Interviewer: What surface does the binder cover on this target, an atypical PilZ domain-containing cyclic di-GMP receptor from Silvimonas?

The target sequence is MSNFPDGLFFEMRLPLTWQNEPTQHPLEAQRYLEVLEAMDQHPHEEREVSQVESRLDLQLLWLARLLTPQKPSERDGLIGIEHVQWAQSEPLAVGQTGYVGLMLSASLPYLMSLPAQVEQVEADGQAHIILAKWDYPTPGLKEVFERTVFRHHREFIRRNRGADS

The starting minibinder, 74 residues long, is SARKEGYEILIELVQELTAILTANPPDAEARVKRALERHYNILREKGLDSPIILSKYRETKSIAERVVEFKKQQ

Structure prediction before any mutation:
């Protein structure tokens, strides 16, 4: 926890799981993140018809997920631009490749799958602290995910300033 | 725009359908049908029933009906 390697990150309790195979195609994550960004950045955007259509299409995807719903356990995640860290009961092997499934929005319950490689595993009692490094398949996905991390980091800081009043 | 407003009505419909089907009450199918009919009527009354909007409405209805049937089999 205290030695998370990224300078830009946020903490969040969210549905998060390691996946040996993705539940959603990893390239679909870019569209999901772009929709989330558009909803956060343009609350008064009346002229962006394509963004509203994308919001509808994503919500239709989430409705369809009720055909085979599997929401992973909520975990405390440290989510950065290069790494992700969480705790789980089962160990992983250093160097193991796979995906991290994570659900960034309670109002849009989509479990996106992002490729990652396990970098470090540390035993902590009966749990294992996993540090994985993102393996971005495209520069576009990397860019939108970095903006997503930045937005969550800024919102966390803003809320903490309000809480001190 | 009319297209944006039509999409926003459909988003409200999908959100309502998702809430109904997530909770899965005993009358879920009846509530799904009522929500579908109510929003279709709203689209018509506001003149938002263009071919593009109706195509998305039919897709919404199809997905919701499949979820209803899936839940009956569980």
């Amino acid at each position: 926890m205290s030695n998370f390697p990224d300078g830009l990150f946020f903490e969040m309790r969210l549905p998060l799981t390691w996946q040996n195979e993705p539940t959603q195609h990893p390239l679909e994550a870019q569209r999901y993140l772009e929709v989330l960004e558009a909803m956060d950045q343009h609350p008064h955007e009346e002229r962006e018809v394509s963004q509203v259509e994308s919001r509808l299409d994503l919500q239709l995807l989430w409705l369809a997920r009720l055909l085979t719903p599997q929401k992973p356990s909520e975990r405390d995640g440290l989510i950065g631009i290069e790494h992700v860290q969480w705790a789980q009961s089962e160990p992983l092997a250093v160097g193991q490749t796979g995906y991290v499934g994570l659900m960034l929005s309670a109002s849009l319950p989509y479990l996106m799958s992002l490729p990652a490689q396990v970098e470090q595993v540390e035993a902590d009692g009966q749990a294992h602290i996993i540090l994985a490094k993102w393996d971005y398949p495209t520069p576009g996905l990397k860019e939108v995910f970095e903006r997503t991390v930045f937005r969550h980091h800024r919102e966390f800081i803003r809320r903490n300033r309000g809480a001190d009043s | 725009s009319a297209r944006k407003e039509g999409y926003e009505i459909l988003i409200e419909l999908v959100q309502e359908l998702t809430a109904i089907l997530t909770a899965n009450p005993p009358d879920a199918e009846a509530r799904v049908k009522r929500a579908l009919e109510r929003h279709y009527n709203i689209l018509r009354e506001k003149g938002l029933d263009s071919p593009i909007i109706l195509s998305k409405y039919r897709e919404t209805k199809s997905i919701a009906e499949r979820v209803v049937e899936f839940k009956k089999q569980q």

Designer: It covers a helical face lined with the target's V52, L56, L60, L63, L66 and L67, with polar E53, R55, D57 and Q59 among them. The binder meets it with its first and third helices. All structures and outcomes here are predictions, untested by experiment.

Interviewer: What happens with V14->I + Q15->E + L36->F in the binder?

Designer: That mutant ranks far lower than the start and has no reliable pose. V14 originally rests on the target's Q59, L60 and L63, and Q15 on its Q59, while L36 in the second helix makes no steady contact. Added bulk or charge could be responsible, but the three substitutions cannot be separated.

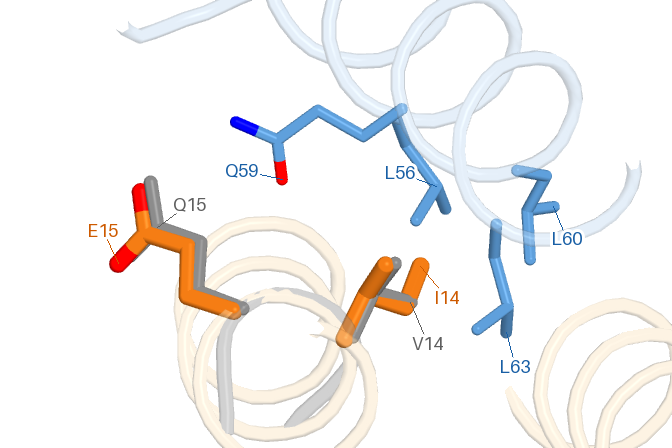
V14->I + Q15->E are overlaid on the earlier pose near target L56, Q59, L60 and L63, with old side chains gray, new ones orange and target residues blue. In every panel, a dashed line is a polar contact in that particular model; only those that persist from model to model count as bonds in the text.

Interviewer: And Q15->N alone?

Designer: It underperforms badly in silico, again without a dependable pose. Asparagine keeps the amide but is one carbon shorter, so it may not reach the target's Q59.

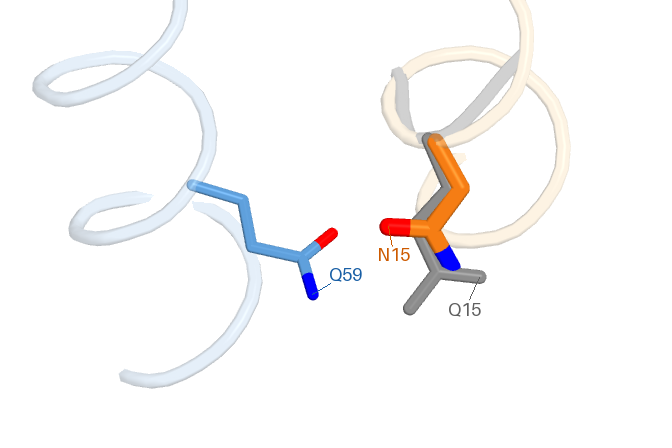
Q15->N is overlaid on the earlier pose beside target Q59.

Interviewer: What about E8->A, in the first helix?

Designer: It is far inferior by the score, and its placement is uncertain. Alanine removes a negative charge, but E8 only grazes the target's V52, so the contacts do not explain such a drop.

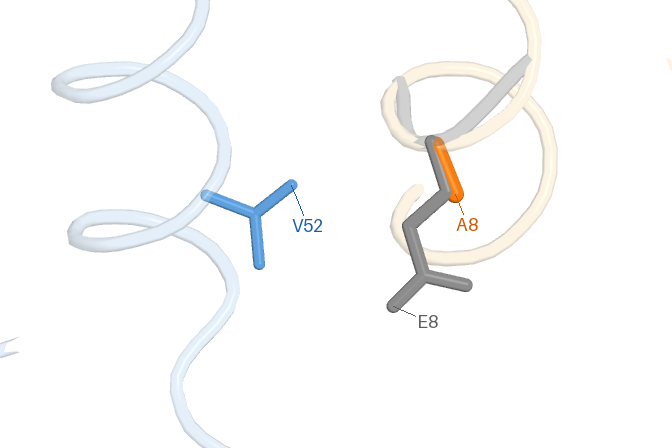
E8->A is overlaid on the earlier pose near target V52.

Interviewer: How does V14->A fare?

Designer: It ranks higher and becomes the working design. Alanine keeps the contact with the target's Q59 and gives up those with L60 and L63. A smaller side chain may let the helix settle differently here, though the lost contacts offer no explanation for a gain.

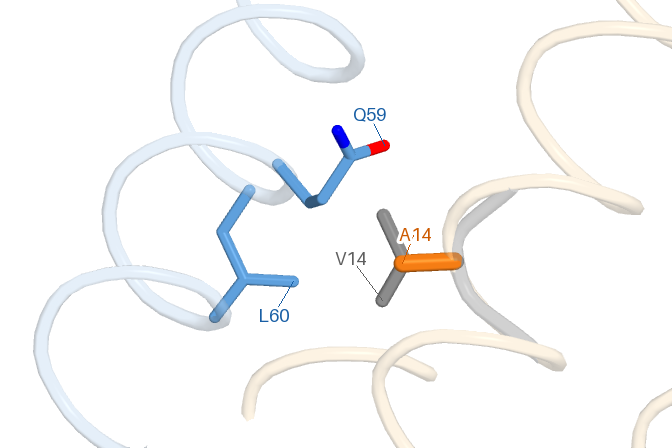
V14->A is shown near target Q59 and L60, with the old binder overlaid on the new pose.

Interviewer: What do T60->I + V67->I + F70->R do in the third helix?

Designer: The mutant underperforms the working design in silico. I60 still meets the target's L60, and I67 adds its L63 to L66 and L67. However, R70 keeps only the target's L67, whereas the phenylalanine also covered P69. The binder's L17 and I63 lose their hold on target L63 and L60, respectively. Extra bulk may disturb neighboring packing.

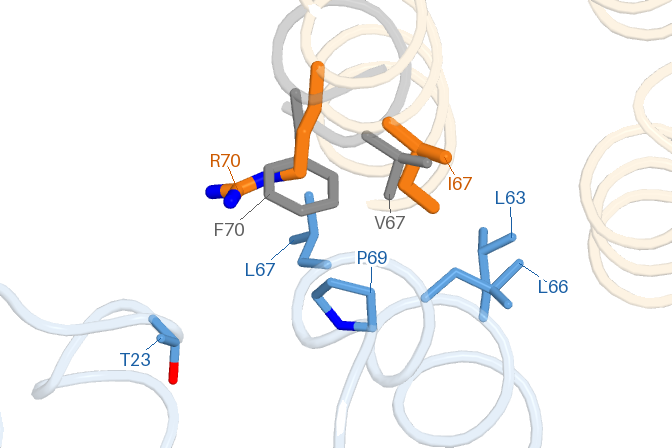
V67->I + F70->R are shown with target T23, L63, L66, L67 and P69.

Interviewer: And L17->I?

Designer: By the score, it is inferior. Both side chains lie against the target's L63, so the contacts leave the difference unexplained. Isoleucine branches closer to the backbone, which might alter the fit in this setting.

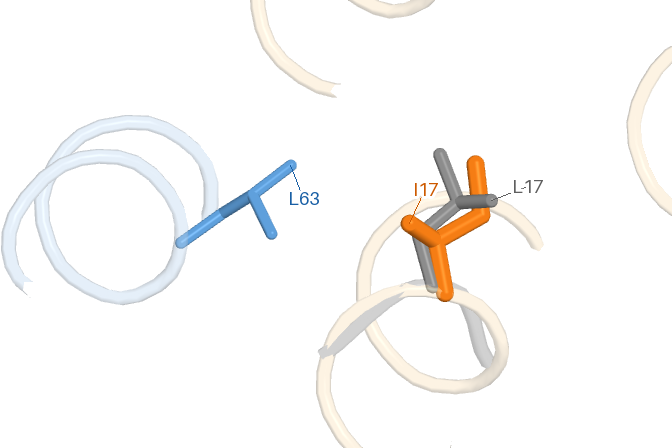
L17->I is shown beside target L63.

Interviewer: What comes of L21->N + T22->M + K56->A?

Designer: It ranks much lower, with no trustworthy pose. The binder's L21 and T22 only brush the target around L66. Its K56, although near the like-charged target R31, lies against target L56 and forms a salt bridge with D57. Alanine cannot make that bridge, a plausible cost among three simultaneous changes.

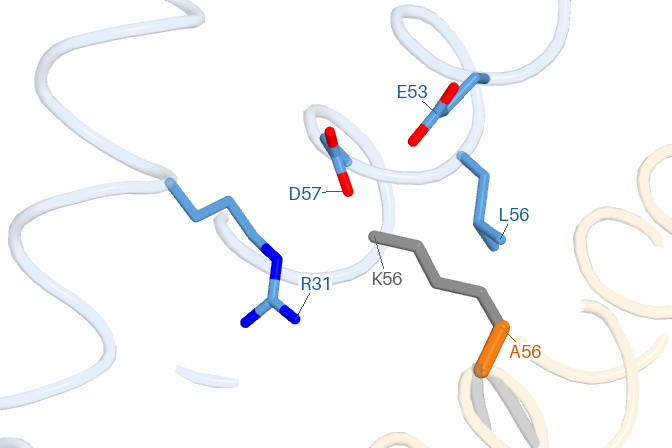
K56->A is overlaid on the earlier pose near target R31, E53, L56 and D57.

Interviewer: How about A14->V + T18->Q + T22->I?

Designer: This one falls far below the working design by the score and yields no convincing pose. Beforehand, A14 touches the target's Q59, T18 skims its Q59, L63, R65 and L66, and T22 skims the last two. All three side chains grow, so crowding is possible.

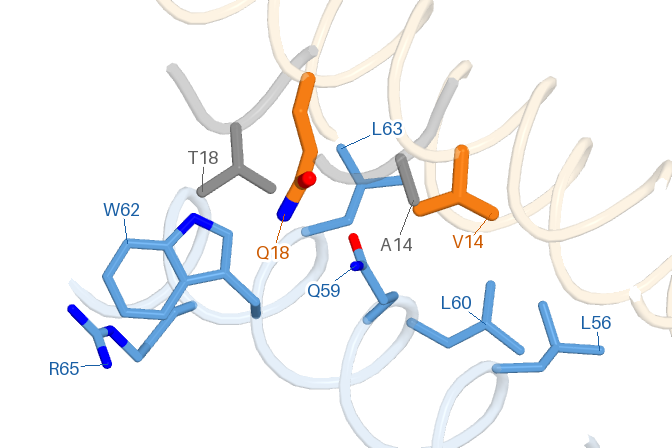
A14->V + T18->Q are shown with target L56, Q59, L60, W62, L63 and R65.

Interviewer: What is the result of Y7->F + I63->M + F70->L?

Designer: It underperforms heavily in silico. F7 retains tyrosine's contacts with the target's V52, E53 and L56. M63 keeps target L63 and A64 but loses L60, and L70 keeps L67 but loses P69. The binder's L17 also leaves target L63. Though the replacements are all hydrophobic, their shapes seem to cover this face less well.

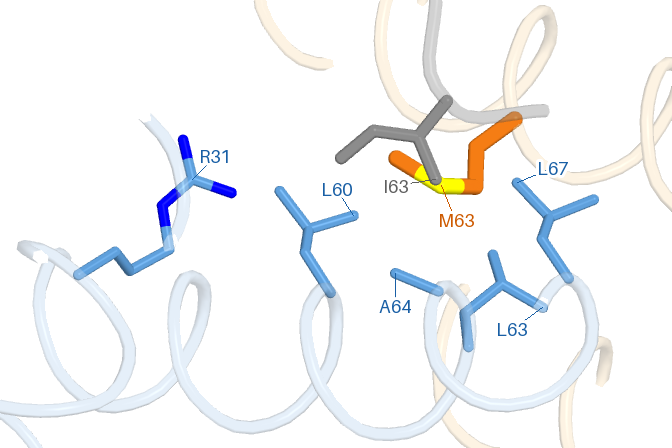
I63->M is shown with target R31, L60, L63, A64 and L67.

Interviewer: And Y7->H + I11->Y + L21->Q?

Designer: The mutant ranks far lower. H7 keeps the target's V52 and E53 but loses L56, while Y11 keeps R55 and trades L56 for Q59. Q21 stays marginal, like the leucine. The binder gains an R3 salt bridge to target E53 and an E8 contact with V52, but these apparently cannot offset the poorer coverage of target L56.

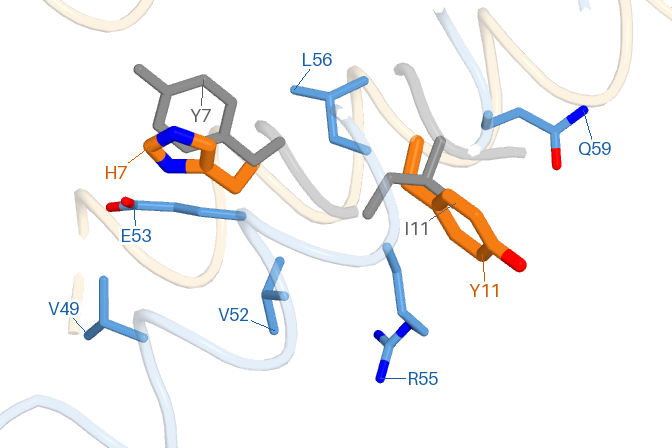
Y7->H + I11->Y are shown with target V49, V52, E53, R55, L56 and Q59.

Interviewer: What about L17->I + K56->Y + E59->L?

Designer: By the score it is greatly inferior. I17 stays on the target's L63. Y56 keeps target L56, adds V35, M39 and L60, and hydrogen-bonds to D57 in place of the salt bridge. L59 exchanges a salt bridge with target R31 for packing on Y32, V35 and L108. Other contacts appear too, but the binder's I63 loses target L60 and its F70 loses P69. The charge pairs and original packing may be worth more than the new surface.

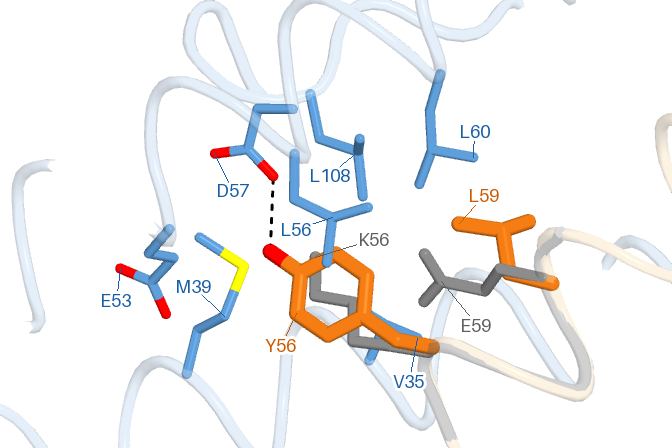
K56->Y + E59->L are shown with target V35, M39, E53, L56, D57, L60 and L108, with the old binder overlaid on the new pose.

Interviewer: How does Q15->K compare?

Designer: It ranks about level, so the working design keeps glutamine. Lysine lies against the target's Q59 just as glutamine does. Set beside the asparagine result, this suggests that reach matters more than the amide.

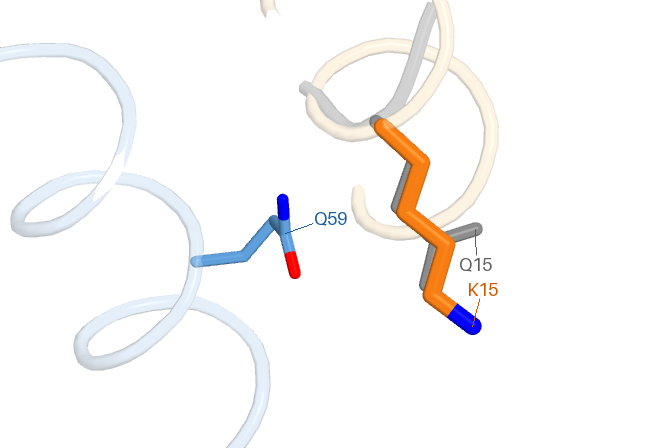
Q15->K is shown beside target Q59.

Interviewer: What happens with L10->M + T22->F + V67->D?

Designer: It underperforms by a wide margin in silico. M10 keeps the target's L56, and F22 goes from a glancing contact to packing on its L66, P69, K71, M103 and P109. The binder's Q15 and T18 also reach target S107. But D67 only grazes target L66, where valine covered L66 and L67. The binder's E59 loses its bridge to target R31, and its I63 loses L60. Placing a charge against leucines is a likely cost, though it is not isolated.

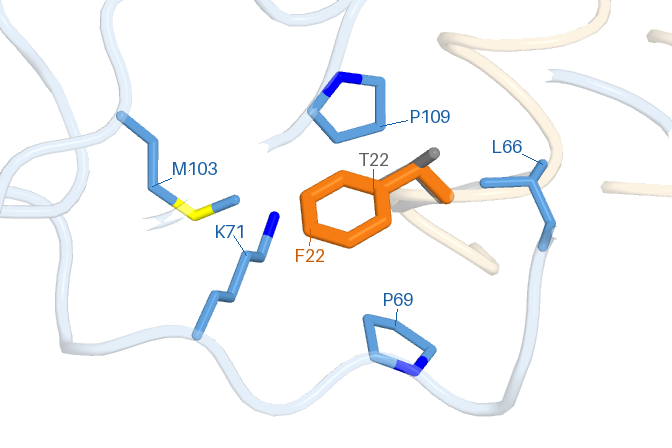
T22->F is shown with target L66, P69, K71, M103 and P109, with the old binder overlaid on the new pose.

Interviewer: And R66->I, in the third helix?

Designer: That ranks far lower, and no reliable pose emerges. The arginine lies against the target's L67, with acidic E28 nearby. Isoleucine offers neither its length nor its charge, and either might matter.

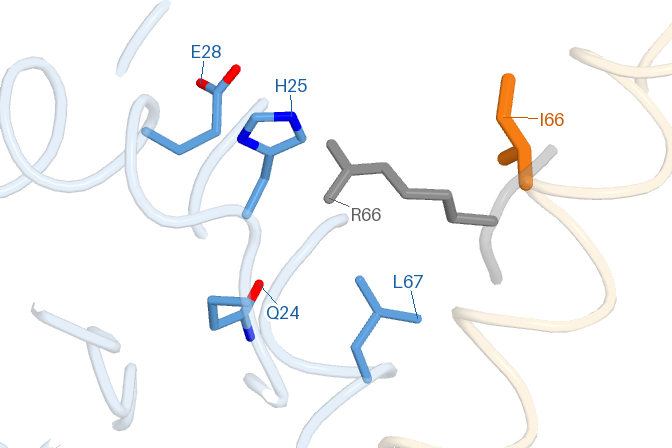
R66->I is overlaid on the earlier pose near target Q24, H25, E28 and L67.

Interviewer: What do I11->L + Q15->M + L17->T give?

Designer: The result is much inferior by the score. L11 keeps the target's R55 but shifts from L56 to Q59, M15 keeps Q59, and the smaller T17 scarcely reaches L63. The binder's E8 and E59 gain contacts with target V52 and L60, respectively, but thinner packing on L56 and L63 may outweigh them.

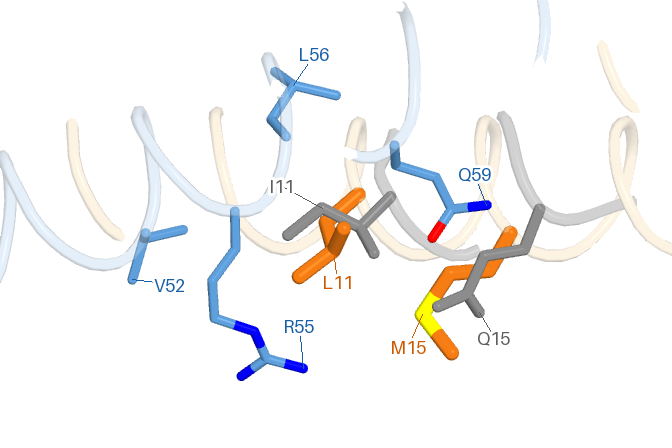
I11->L + Q15->M are shown with target V52, R55, L56 and Q59.

Interviewer: How about K4->D + A14->V + L17->I?

Designer: It outperforms the working design in silico and replaces it. D4 keeps the target's V52 but loses lysine's salt bridge to E48. V14 adds target L60 and L63 to Q59, and I17 stays on L63. The binder's E8 now packs on target V52 and forms a salt bridge with R55. Since V14 and I17 each ranked below the alternative in single comparisons, their value seems to depend on context, and no one substitution can take the credit.

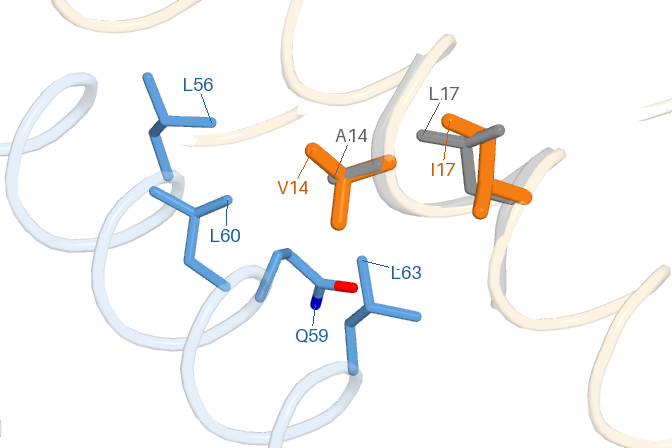
A14->V + L17->I are shown with target L56, Q59, L60 and L63.

Interviewer: Which design comes out best overall?

Designer: That last mutant, which ranks far higher than the start and has a confidently predicted interface. With valine restored at 14, its net changes are K4->D + L17->I.

Its sequence is SARDEGYEILIELVQEITAILTANPPDAEARVKRALERHYNILREKGLDSPIILSKYRETKSIAERVVEFKKQQ

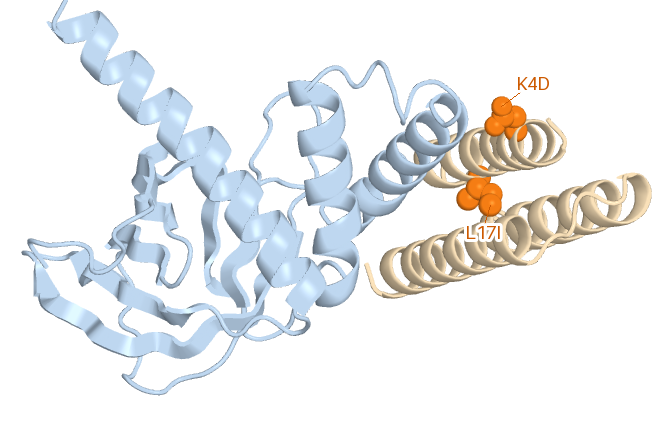
The final complex is shown with the target pale blue, the binder pale orange and side chains that differ from the start as orange spheres.

Interviewer: So what does this target want from a binder?

Designer: The predictions favor well-fitted hydrophobic side chains along its leucines. The binder's Y7, L10 and I11 cover target L56, while V14, I17, T60 and I63 share target L60 and L63. The binder's V67 covers target L66 and L67, and its aromatic F70 spans L67 and P69. Positions 4, 14 and 17 are best judged together.

Around this strip, they favor complementary charges, pairing binder E8 with target R55, K56 with D57, E59 with R31 and R66 with E28. Binder position 15 appears to need a long side chain, such as glutamine or lysine, against target Q59.

The clearest things to avoid are the binder substitutions E8->A, Q15->N and R66->I, each costly alone. Combined mutants also argue, less directly, against a charge at binder position 67, against uncovering target L56, L60 or L63, and against trading salt bridges for extra hydrophobic contact at the edges.